Interviewer: The target is DNA topoisomerase 3 from Bacteroidota, possibly just one domain of it.

Target sequence: MKTVIIAEKPSVAREIASVVGATNKEDGFLHGNNYMVTWALGHLIQLAMPEEYGFAGFIRENLPIIPEVFKLIPRQVRDGKEYKPDGGALRQLKIIKHVFDSCDRIIVATDAGREGELIFRYIYP

Starting minibinder: SGLSEEEREAALKRFQKAARENHEEVDKLILQAFIYLMAVRVEMRRTGKPDIEAMREAVARYVRMKIREELPHLSEEEQDYIVALITNEVMKLA

Here is the predicted structure of the unmutated complex.
Amino acid sequence: MKTVIIAEKPSVAREIASVVGATNKEDGFLHGNNYMVTWALGHLIQLAMPEEYGFAGFIRENLPIIPEVFKLIPRQVRDGKEYKPDGGALRQLKIIKHVFDSCDRIIVATDAGREGELIFRYIYP
Amino acid sequence: SGLSEEEREAALKRFQKAARENHEEVDKLILQAFIYLMAVRVEMRRTGKPDIEAMREAVARYVRMKIREELPHLSEEEQDYIVALITNEVMKLA
């Protein structure tokens, strides 16, 4: 049985990984002792405003429902006067999807207030 | 369902303004909703009862809780509209 733990940031993930014995380092996660510990960089996904709809392959003709007013896109970073997907965010999103698809159990260890570790642990015993 | 097109547009503009002004909190909300969707999908896979509408309802319930906390100035009908929009977009990420 493999348990995935997702933390809000890499430093918290490293602390958790130490506690659970997930000491083997890989790109974008730590593993060991039947745990995989990964992290959400706090800005992996962002809300696209109308002025950003040209990024990440979105185009208006692909919008099936009215009104089409915002989209979710990978984190963007400024490169001069244009925006490009954050390559680190793209890689981390792929890693998160991979570890979630390969696990039997998930523990959500984000520090988003009182919805943190305990609430999500009760949802997924 | 109780909102005119004009009311829906006004609610959306208020949400977009709040998102621009509080982008960290909105981005966190979105990321948590995506993480929650992925976790619900794993649980349904374990139980052998995958159901897209049940996943959508679970995500919508989570998003509603967060919208109530982050955007309390919206009316109930405005919140429901925004929740539906966010939930639809989160479902597309999976």

Every structure and binding effect discussed here is a computational prediction, not a measurement.

Does Leu31→Glu, in the binder's second helix, improve predicted recognition of the target?

Designer: Yes, greatly. Leu31 only packs against the target's Ala40 and Leu44. Glutamate keeps those contacts and adds hydrogen bonds to the target backbone from Leu41 through Leu44. A carboxylate suits a loop offering backbone NH groups, which probably explains the gain. This candidate becomes the template, the design on which further substitutions are made.

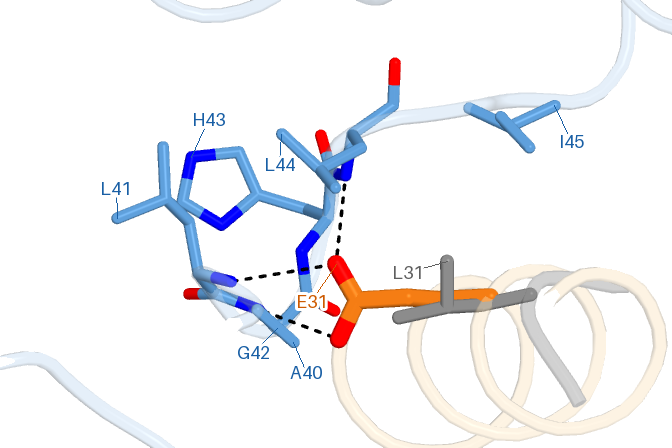
Leu31→Glu beside target residues Ala40 to Ile45, with the old side chain gray, the new one orange and the target's residues blue. The close-ups each come from a single predicted structure, whose polar contacts are dashed; only those that persist from model to model count as bonds in the text.

Interviewer: Does Gln16→Arg, in the first helix, impair modelled binding?

Designer: No, it improves it. Gln16 only grazes the target, whereas the longer, positive arginine forms a salt bridge with target Glu68 and a hydrogen bond to the backbone of Val69. Reach and charge both seem useful here, and Arg16 joins the template.

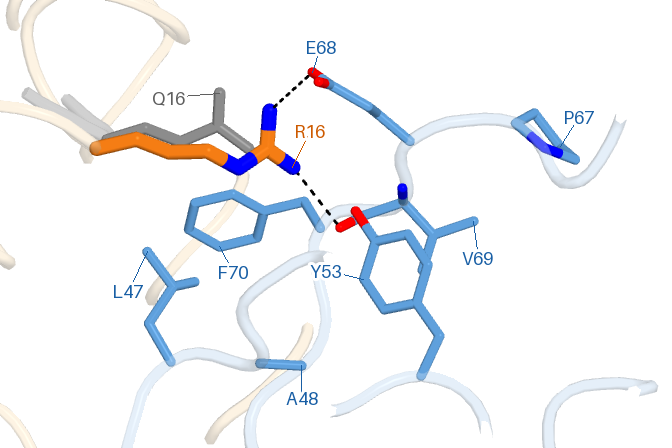
Gln16→Arg with target residues including Pro67, Glu68 and Val69.

Interviewer: Does a candidate with Ile30→Val and Arg45→His gain or lose predicted affinity relative to the template?

Designer: It loses a great deal, and no reliable bound arrangement emerges. In the template's second helix, Ile30 rests on target Ile45, Gln46 and Leu72, while Arg45 hydrogen-bonds to the backbone of target Phe100 and Cys103. Both replacements are shorter and might fall short of those partners, but their effects can't be separated. The template stands.

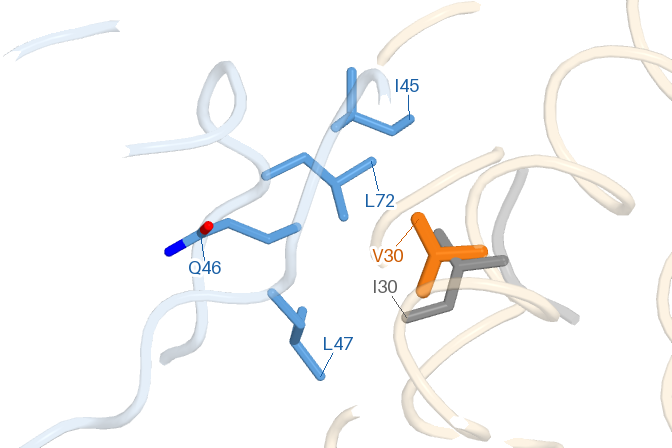
Ile30→Val with target Ile45, Gln46, Leu47 and Leu72.

Interviewer: Is Arg20→Tyr, in the first helix, likely to strengthen binding?

Designer: No, it probably weakens it sharply. Arg20 lies against target Met49 and pairs with Glu51. Tyrosine spreads over a wider patch, including target Pro50, Ile66 and Phe70, but gives up the salt bridge, and the binder's Leu12 and Phe15 come off Phe70. The new packing apparently can't repay those losses, so Arg20 stays.

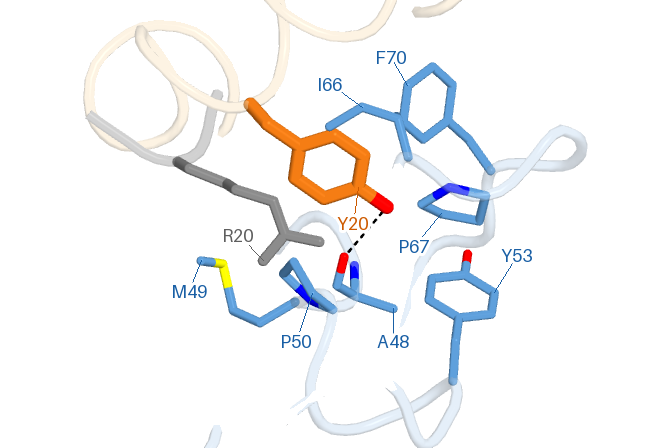
Tyr20 from Arg20→Tyr near target Met49, Pro50 and Phe70, with the old binder laid onto the new pose.

Interviewer: Does Tyr62→His, in the third helix, give better recognition in the prediction?

Designer: No, much worse. Tyr62 covers target Ala112 and Ile119; histidine keeps Ala112 but trades Ile119 for Glu115. The binder's Tyr36 and Val40 also lose their hold on that target helix. The smaller, more polar ring may be a poor cover for this hydrophobic surface, and it isn't kept.

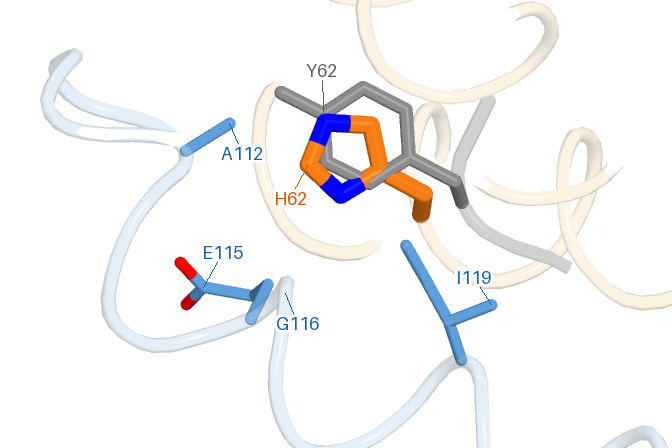
Tyr62→His with target Ala112, Glu115, Gly116 and Ile119.

Interviewer: Are Leu85→Glu and Glu89→Gly, together in the fourth helix, expected to impair binding?

Designer: No, they improve it. Glu85 lies on target Phe70, as the leucine did. Gly89 gives up glutamate's packing on target Phe70, Lys71 and Leu72 and its hydrogen bond to the Leu72 backbone. Meanwhile, the binder's first helix gains contact with target Val69, Met49 and Pro50. Perhaps removing a side chain lets the binder settle differently, but the contacts don't clearly explain the gain or assign it to either substitution. Both enter the template.

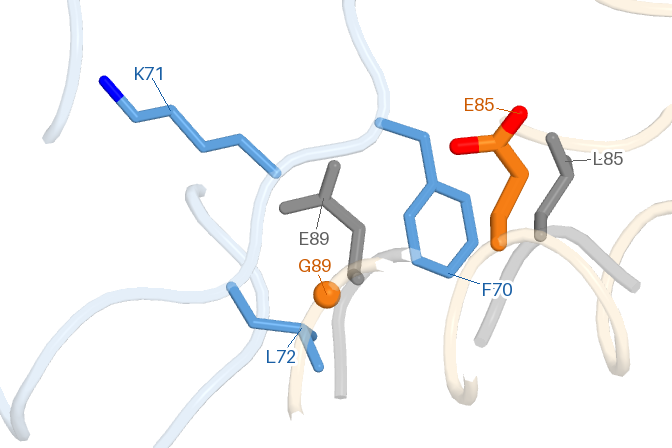
Leu85→Glu and Glu89→Gly with target Phe70, Lys71 and Leu72.

Interviewer: What happens to computed affinity with Ala58→Leu, in the third helix?

Designer: It is roughly conserved. Alanine hardly reaches the target, while leucine nestles against its Ile119, Phe120, Ile123 and Tyr124. However, the binder's Ala39 and Val40 lose contact with target Ile106 and Phe120, so the changes may cancel. The template keeps alanine.

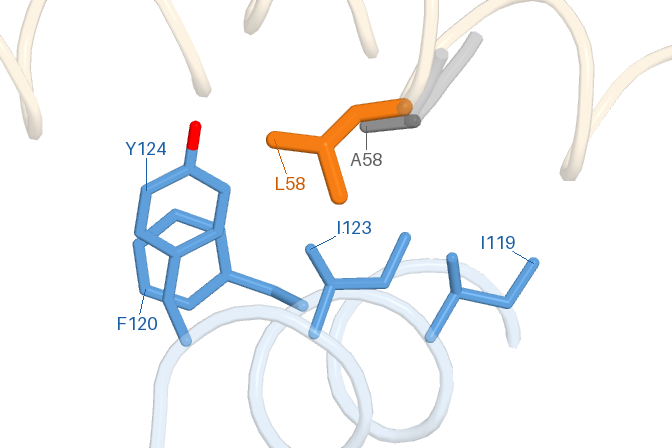
Ala58→Leu with target Ile119, Phe120, Ile123 and Tyr124.

Interviewer: Is Phe15→Ala combined with Glu85→Leu likely to strengthen binding?

Designer: No, it probably weakens it greatly. Phe15, in the first helix, sits on target Leu47 and Phe70, and alanine makes no lasting contact. The restored Leu85 still touches Phe70. Losing the aromatic ring is a plausible cause, although the pairing leaves that unproven. Neither is carried forward.

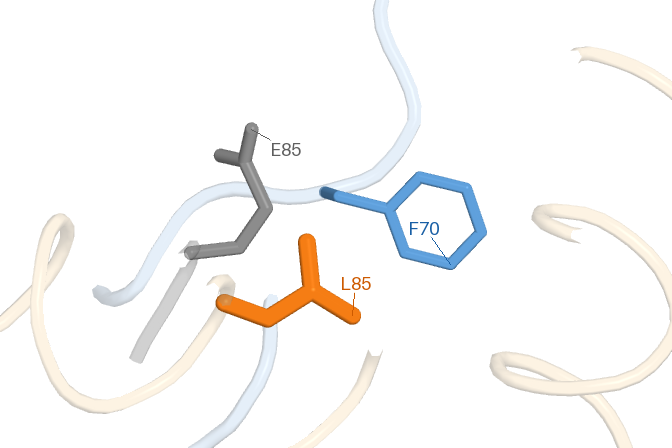
Glu85→Leu beside target Phe70.

Interviewer: Do Gln32→Lys and Tyr62→Ser improve modelled recognition?

Designer: No, it falls steeply. Gln32, in the second helix, hydrogen-bonds to target Thr110 and the Ala112 backbone, and lysine keeps neither bond. Serine only brushes target Ile119, where tyrosine covers both it and Ala112. Either loss could matter, and the template is unchanged.

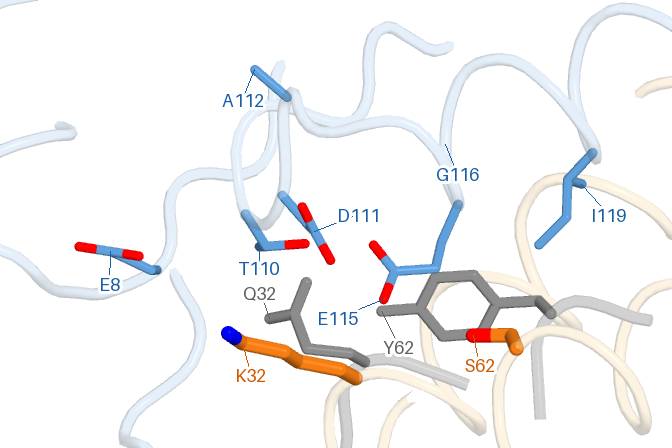
Gln32→Lys and Tyr62→Ser with target Thr110, Ala112 and Ile119.

Interviewer: Does Gln32→Tyr with Ala94→Tyr impair predicted binding?

Designer: Yes, severely. Tyr32 also lacks glutamine's hydrogen bonds and only skims the target. At the binder's C-terminus, Tyr94 gains packing and a backbone hydrogen bond with target Lys97, which alanine scarcely reaches, but the binder's Phe34 loses that lysine. Both candidates altered at position 32 suggest that its amide matters, though neither isolates it. This pair is dropped.

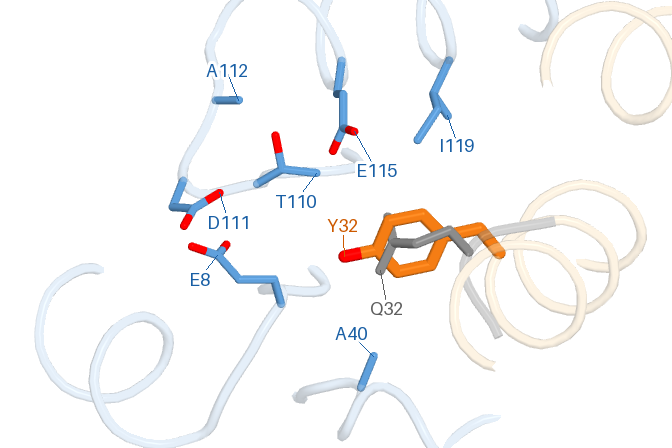
Gln32→Tyr with target Glu8, Thr110, Ala112 and Glu115.

Interviewer: Does the Glu43→Trp candidate, altered in the second helix, gain or lose predicted affinity?

Designer: It loses heavily. Glu43 rests on target Phe120, but tryptophan turns up at another patch, around target Met49, Pro50 and Tyr53. The salt bridge from binder Lys66 to target Glu115 disappears, as does binder Leu93's packing on target Leu72. The bulky ring seems to favor a different placement at the expense of established contacts. Glu43 stays.

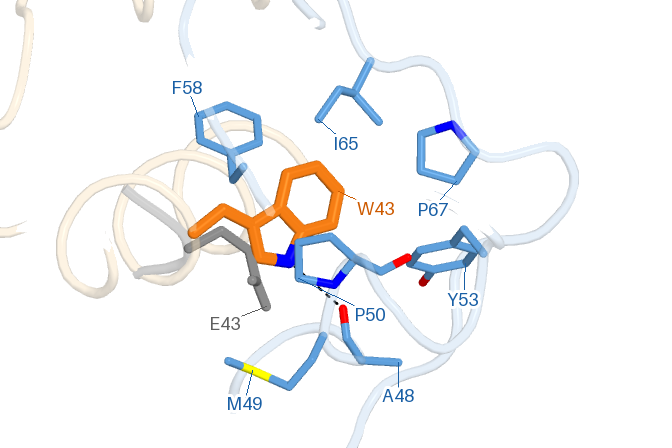
Trp43 from Glu43→Trp near target Met49, Pro50, Tyr53 and Phe58, with the old binder laid onto the new pose.

Interviewer: Is Arg45→Leu likely to tighten binding?

Designer: No, it probably weakens it drastically, with no dependable placement of the binder. Arginine lies along target Asp101 and hydrogen-bonds to the backbone of Phe100 and Cys103, where a target helix ends. Leucine's side chain has no donors for those carbonyls, which may remove an anchor. Arginine is retained.

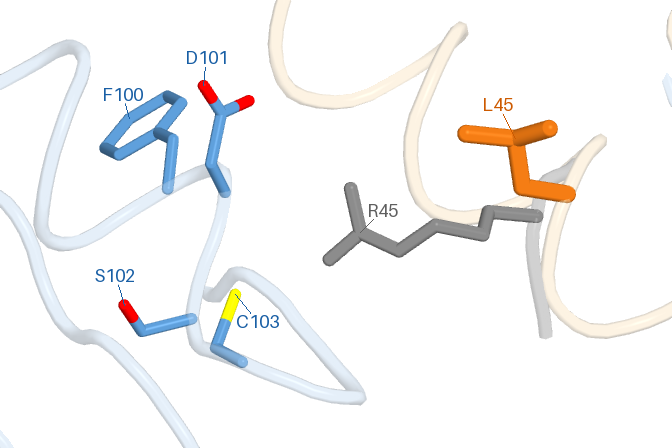
Arg45→Leu with target residues Phe100 to Cys103.

Interviewer: Do Tyr36→Phe and Ile82→Lys improve recognition in the model?

Designer: No, it worsens greatly and the binder shifts. Tyr36, in the second helix, hydrogen-bonds to the backbone of target Gly116; phenylalanine, lacking the hydroxyl, lies against Ile119 and Tyr122 instead. In the fourth helix, Ile82 touches target Phe70, while lysine finds no stable partner. Binder Leu12 also leaves that loop. Either substitution could drive the shift, and neither is kept.

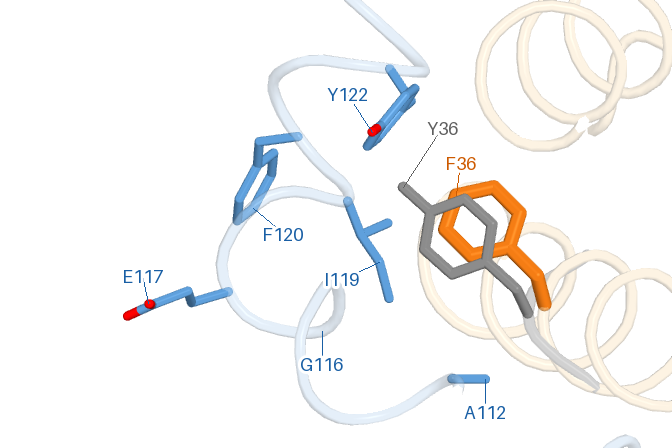
Tyr36→Phe with target Gly116, Ile119 and Tyr122.

Interviewer: Is Phe15→Tyr expected to impair binding?

Designer: Yes, badly, though it adds only a hydroxyl. Tyr15 loses phenylalanine's contacts with target Leu47 and Phe70, and binder Leu12 comes away from target Glu68, Val69 and Phe70. Taken with the alanine candidate, this suggests a site that wants a large, wholly nonpolar side chain. Phe15 remains.

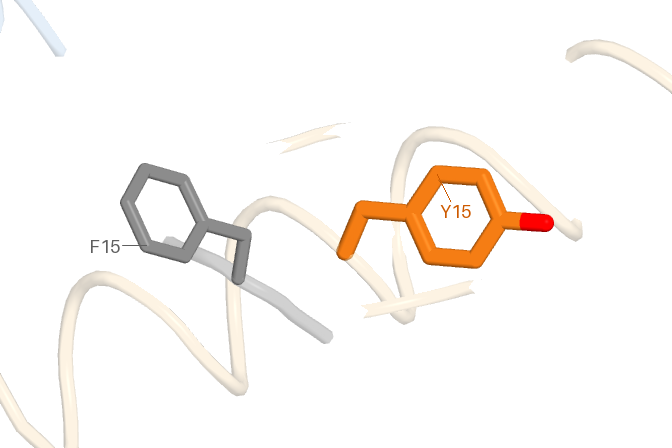
Phe15→Tyr with the old binder laid onto the new pose and no target residue near enough to draw.

Interviewer: How does computed affinity for Arg16→Tyr compare with the template's?

Designer: It is far lower. Tyrosine preserves the packing that arginine has in this template, on target Leu47, Met49 and Pro50, and the hydrogen bond to the Val69 backbone. It loses the Glu68 salt bridge and a hydrogen bond to the Ala48 backbone. Since glutamine is also uncharged and also fares worse, charge probably matters here. Arg16 stays.

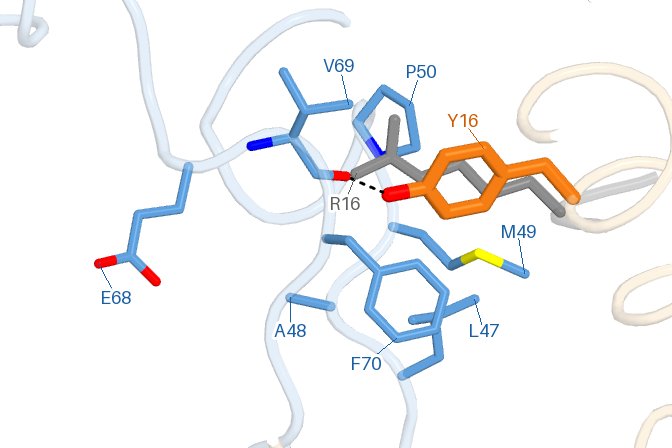
Arg16→Tyr with target Ala48, Met49, Glu68 and Val69.

Interviewer: Is Arg61→Lys, in the third helix, likely to strengthen binding?

Designer: No, it is probably neutral. Arginine leans on target Ile119, and lysine on nearby Tyr122. Neither forms a salt bridge with the target, so one long, positive side chain seems to serve as well as the other. The template keeps arginine.

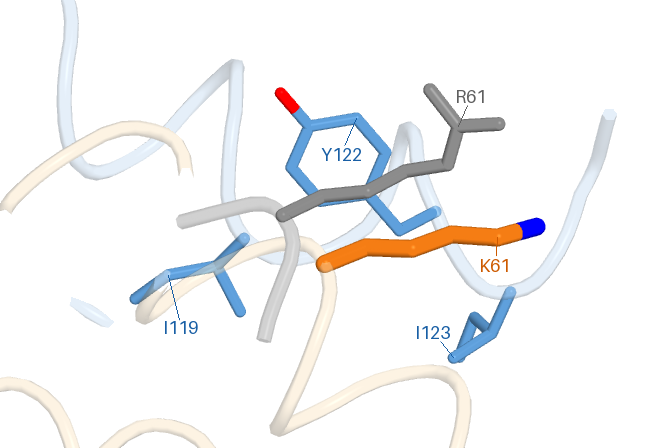
Arg61→Lys with target Ile119, Tyr122 and Ile123.

Interviewer: Does Arg45→Phe give better predicted recognition?

Designer: No, far worse, and again the complex has no trustworthy arrangement. Phenylalanine offers bulk but can't replace arginine's hydrogen bonds to the backbone of target Phe100 and Cys103. With leucine and the histidine-bearing pair, that points to a need for both reach and hydrogen-bond donors. It is discarded.

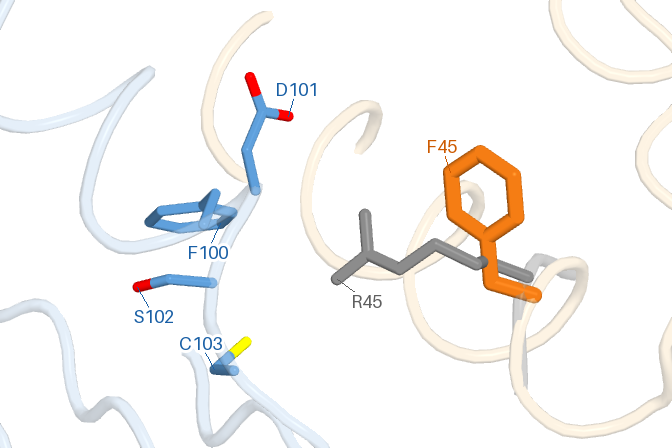
Arg45→Phe near target residues Phe100 to Cys103, with the variant laid onto the earlier design's pose.

Interviewer: Does Ile82→Thr impair modelled binding?

Designer: Yes, strongly. Isoleucine presses on target Phe70, but the smaller, polar threonine holds no steady contact. Lysine also misses that ring, so a nonpolar side chain seems preferred. Ile82 is kept.

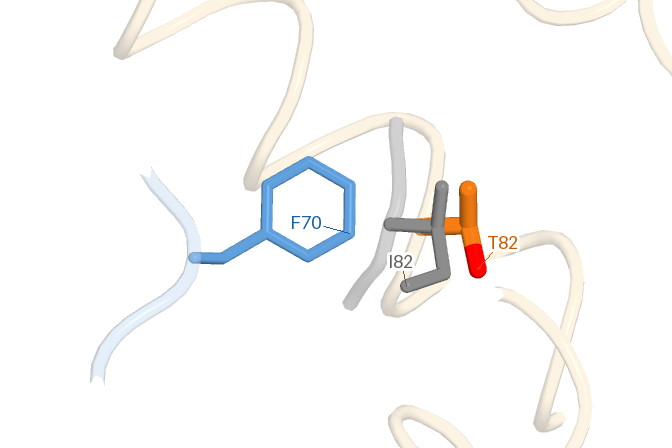
Ile82→Thr beside target Phe70.

Interviewer: Which design comes out best overall?

Designer: The template carrying Leu31→Glu, Gln16→Arg, Leu85→Glu and Glu89→Gly. It is predicted to bind far better than the starting design, with a confidently modelled interface.

Its sequence is: SGLSEEEREAALKRFRKAARENHEEVDKLIEQAFIYLMAVRVEMRRTGKPDIEAMREAVARYVRMKIREELPHLSEEEQDYIVAEITNGVMKLA

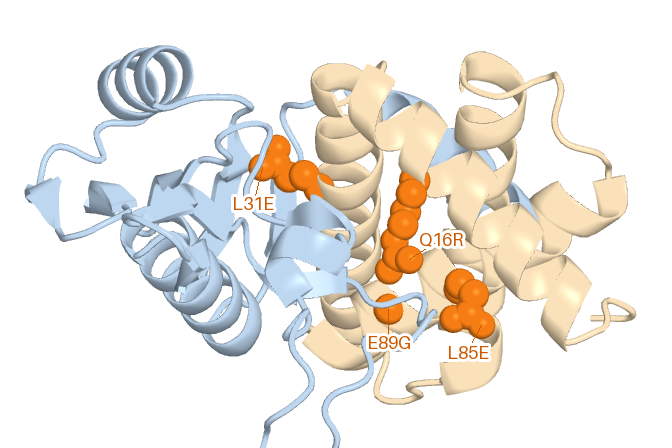
The whole final complex, with the target pale blue, the binder pale orange and the side chains that differ from the start as orange spheres.

Interviewer: What does this target want from a binder?

Designer: The predictions favor well-placed polar anchors: binder Glu31 against the backbone of target Leu41 to Leu44, Arg45 against the backbone of target Phe100 and Cys103, and Arg16 and Arg20 paired with target Glu68 and Glu51. The hydrogen bonds from binder Gln32 and Tyr36 look useful too, though those positions change only in pairs.

They also favor nonpolar side chains around target Phe70, especially binder Phe15 and Ile82, and Tyr62's broad ring over target Ala112 and Ile119. Binder Ile30, Phe34, Ile35 and Leu93 supply further hydrophobic packing, without individual tests. Positions 58 and 61 tolerate the changes tried, and Glu85 with Gly89 is favored as a pair.

The predictions argue against trading the anchoring arginines for hydrophobic or aromatic residues, adding polarity at binder positions 15 or 82, or putting tryptophan at 43. Extra packing appears to bring little when it displaces contacts the binder already has.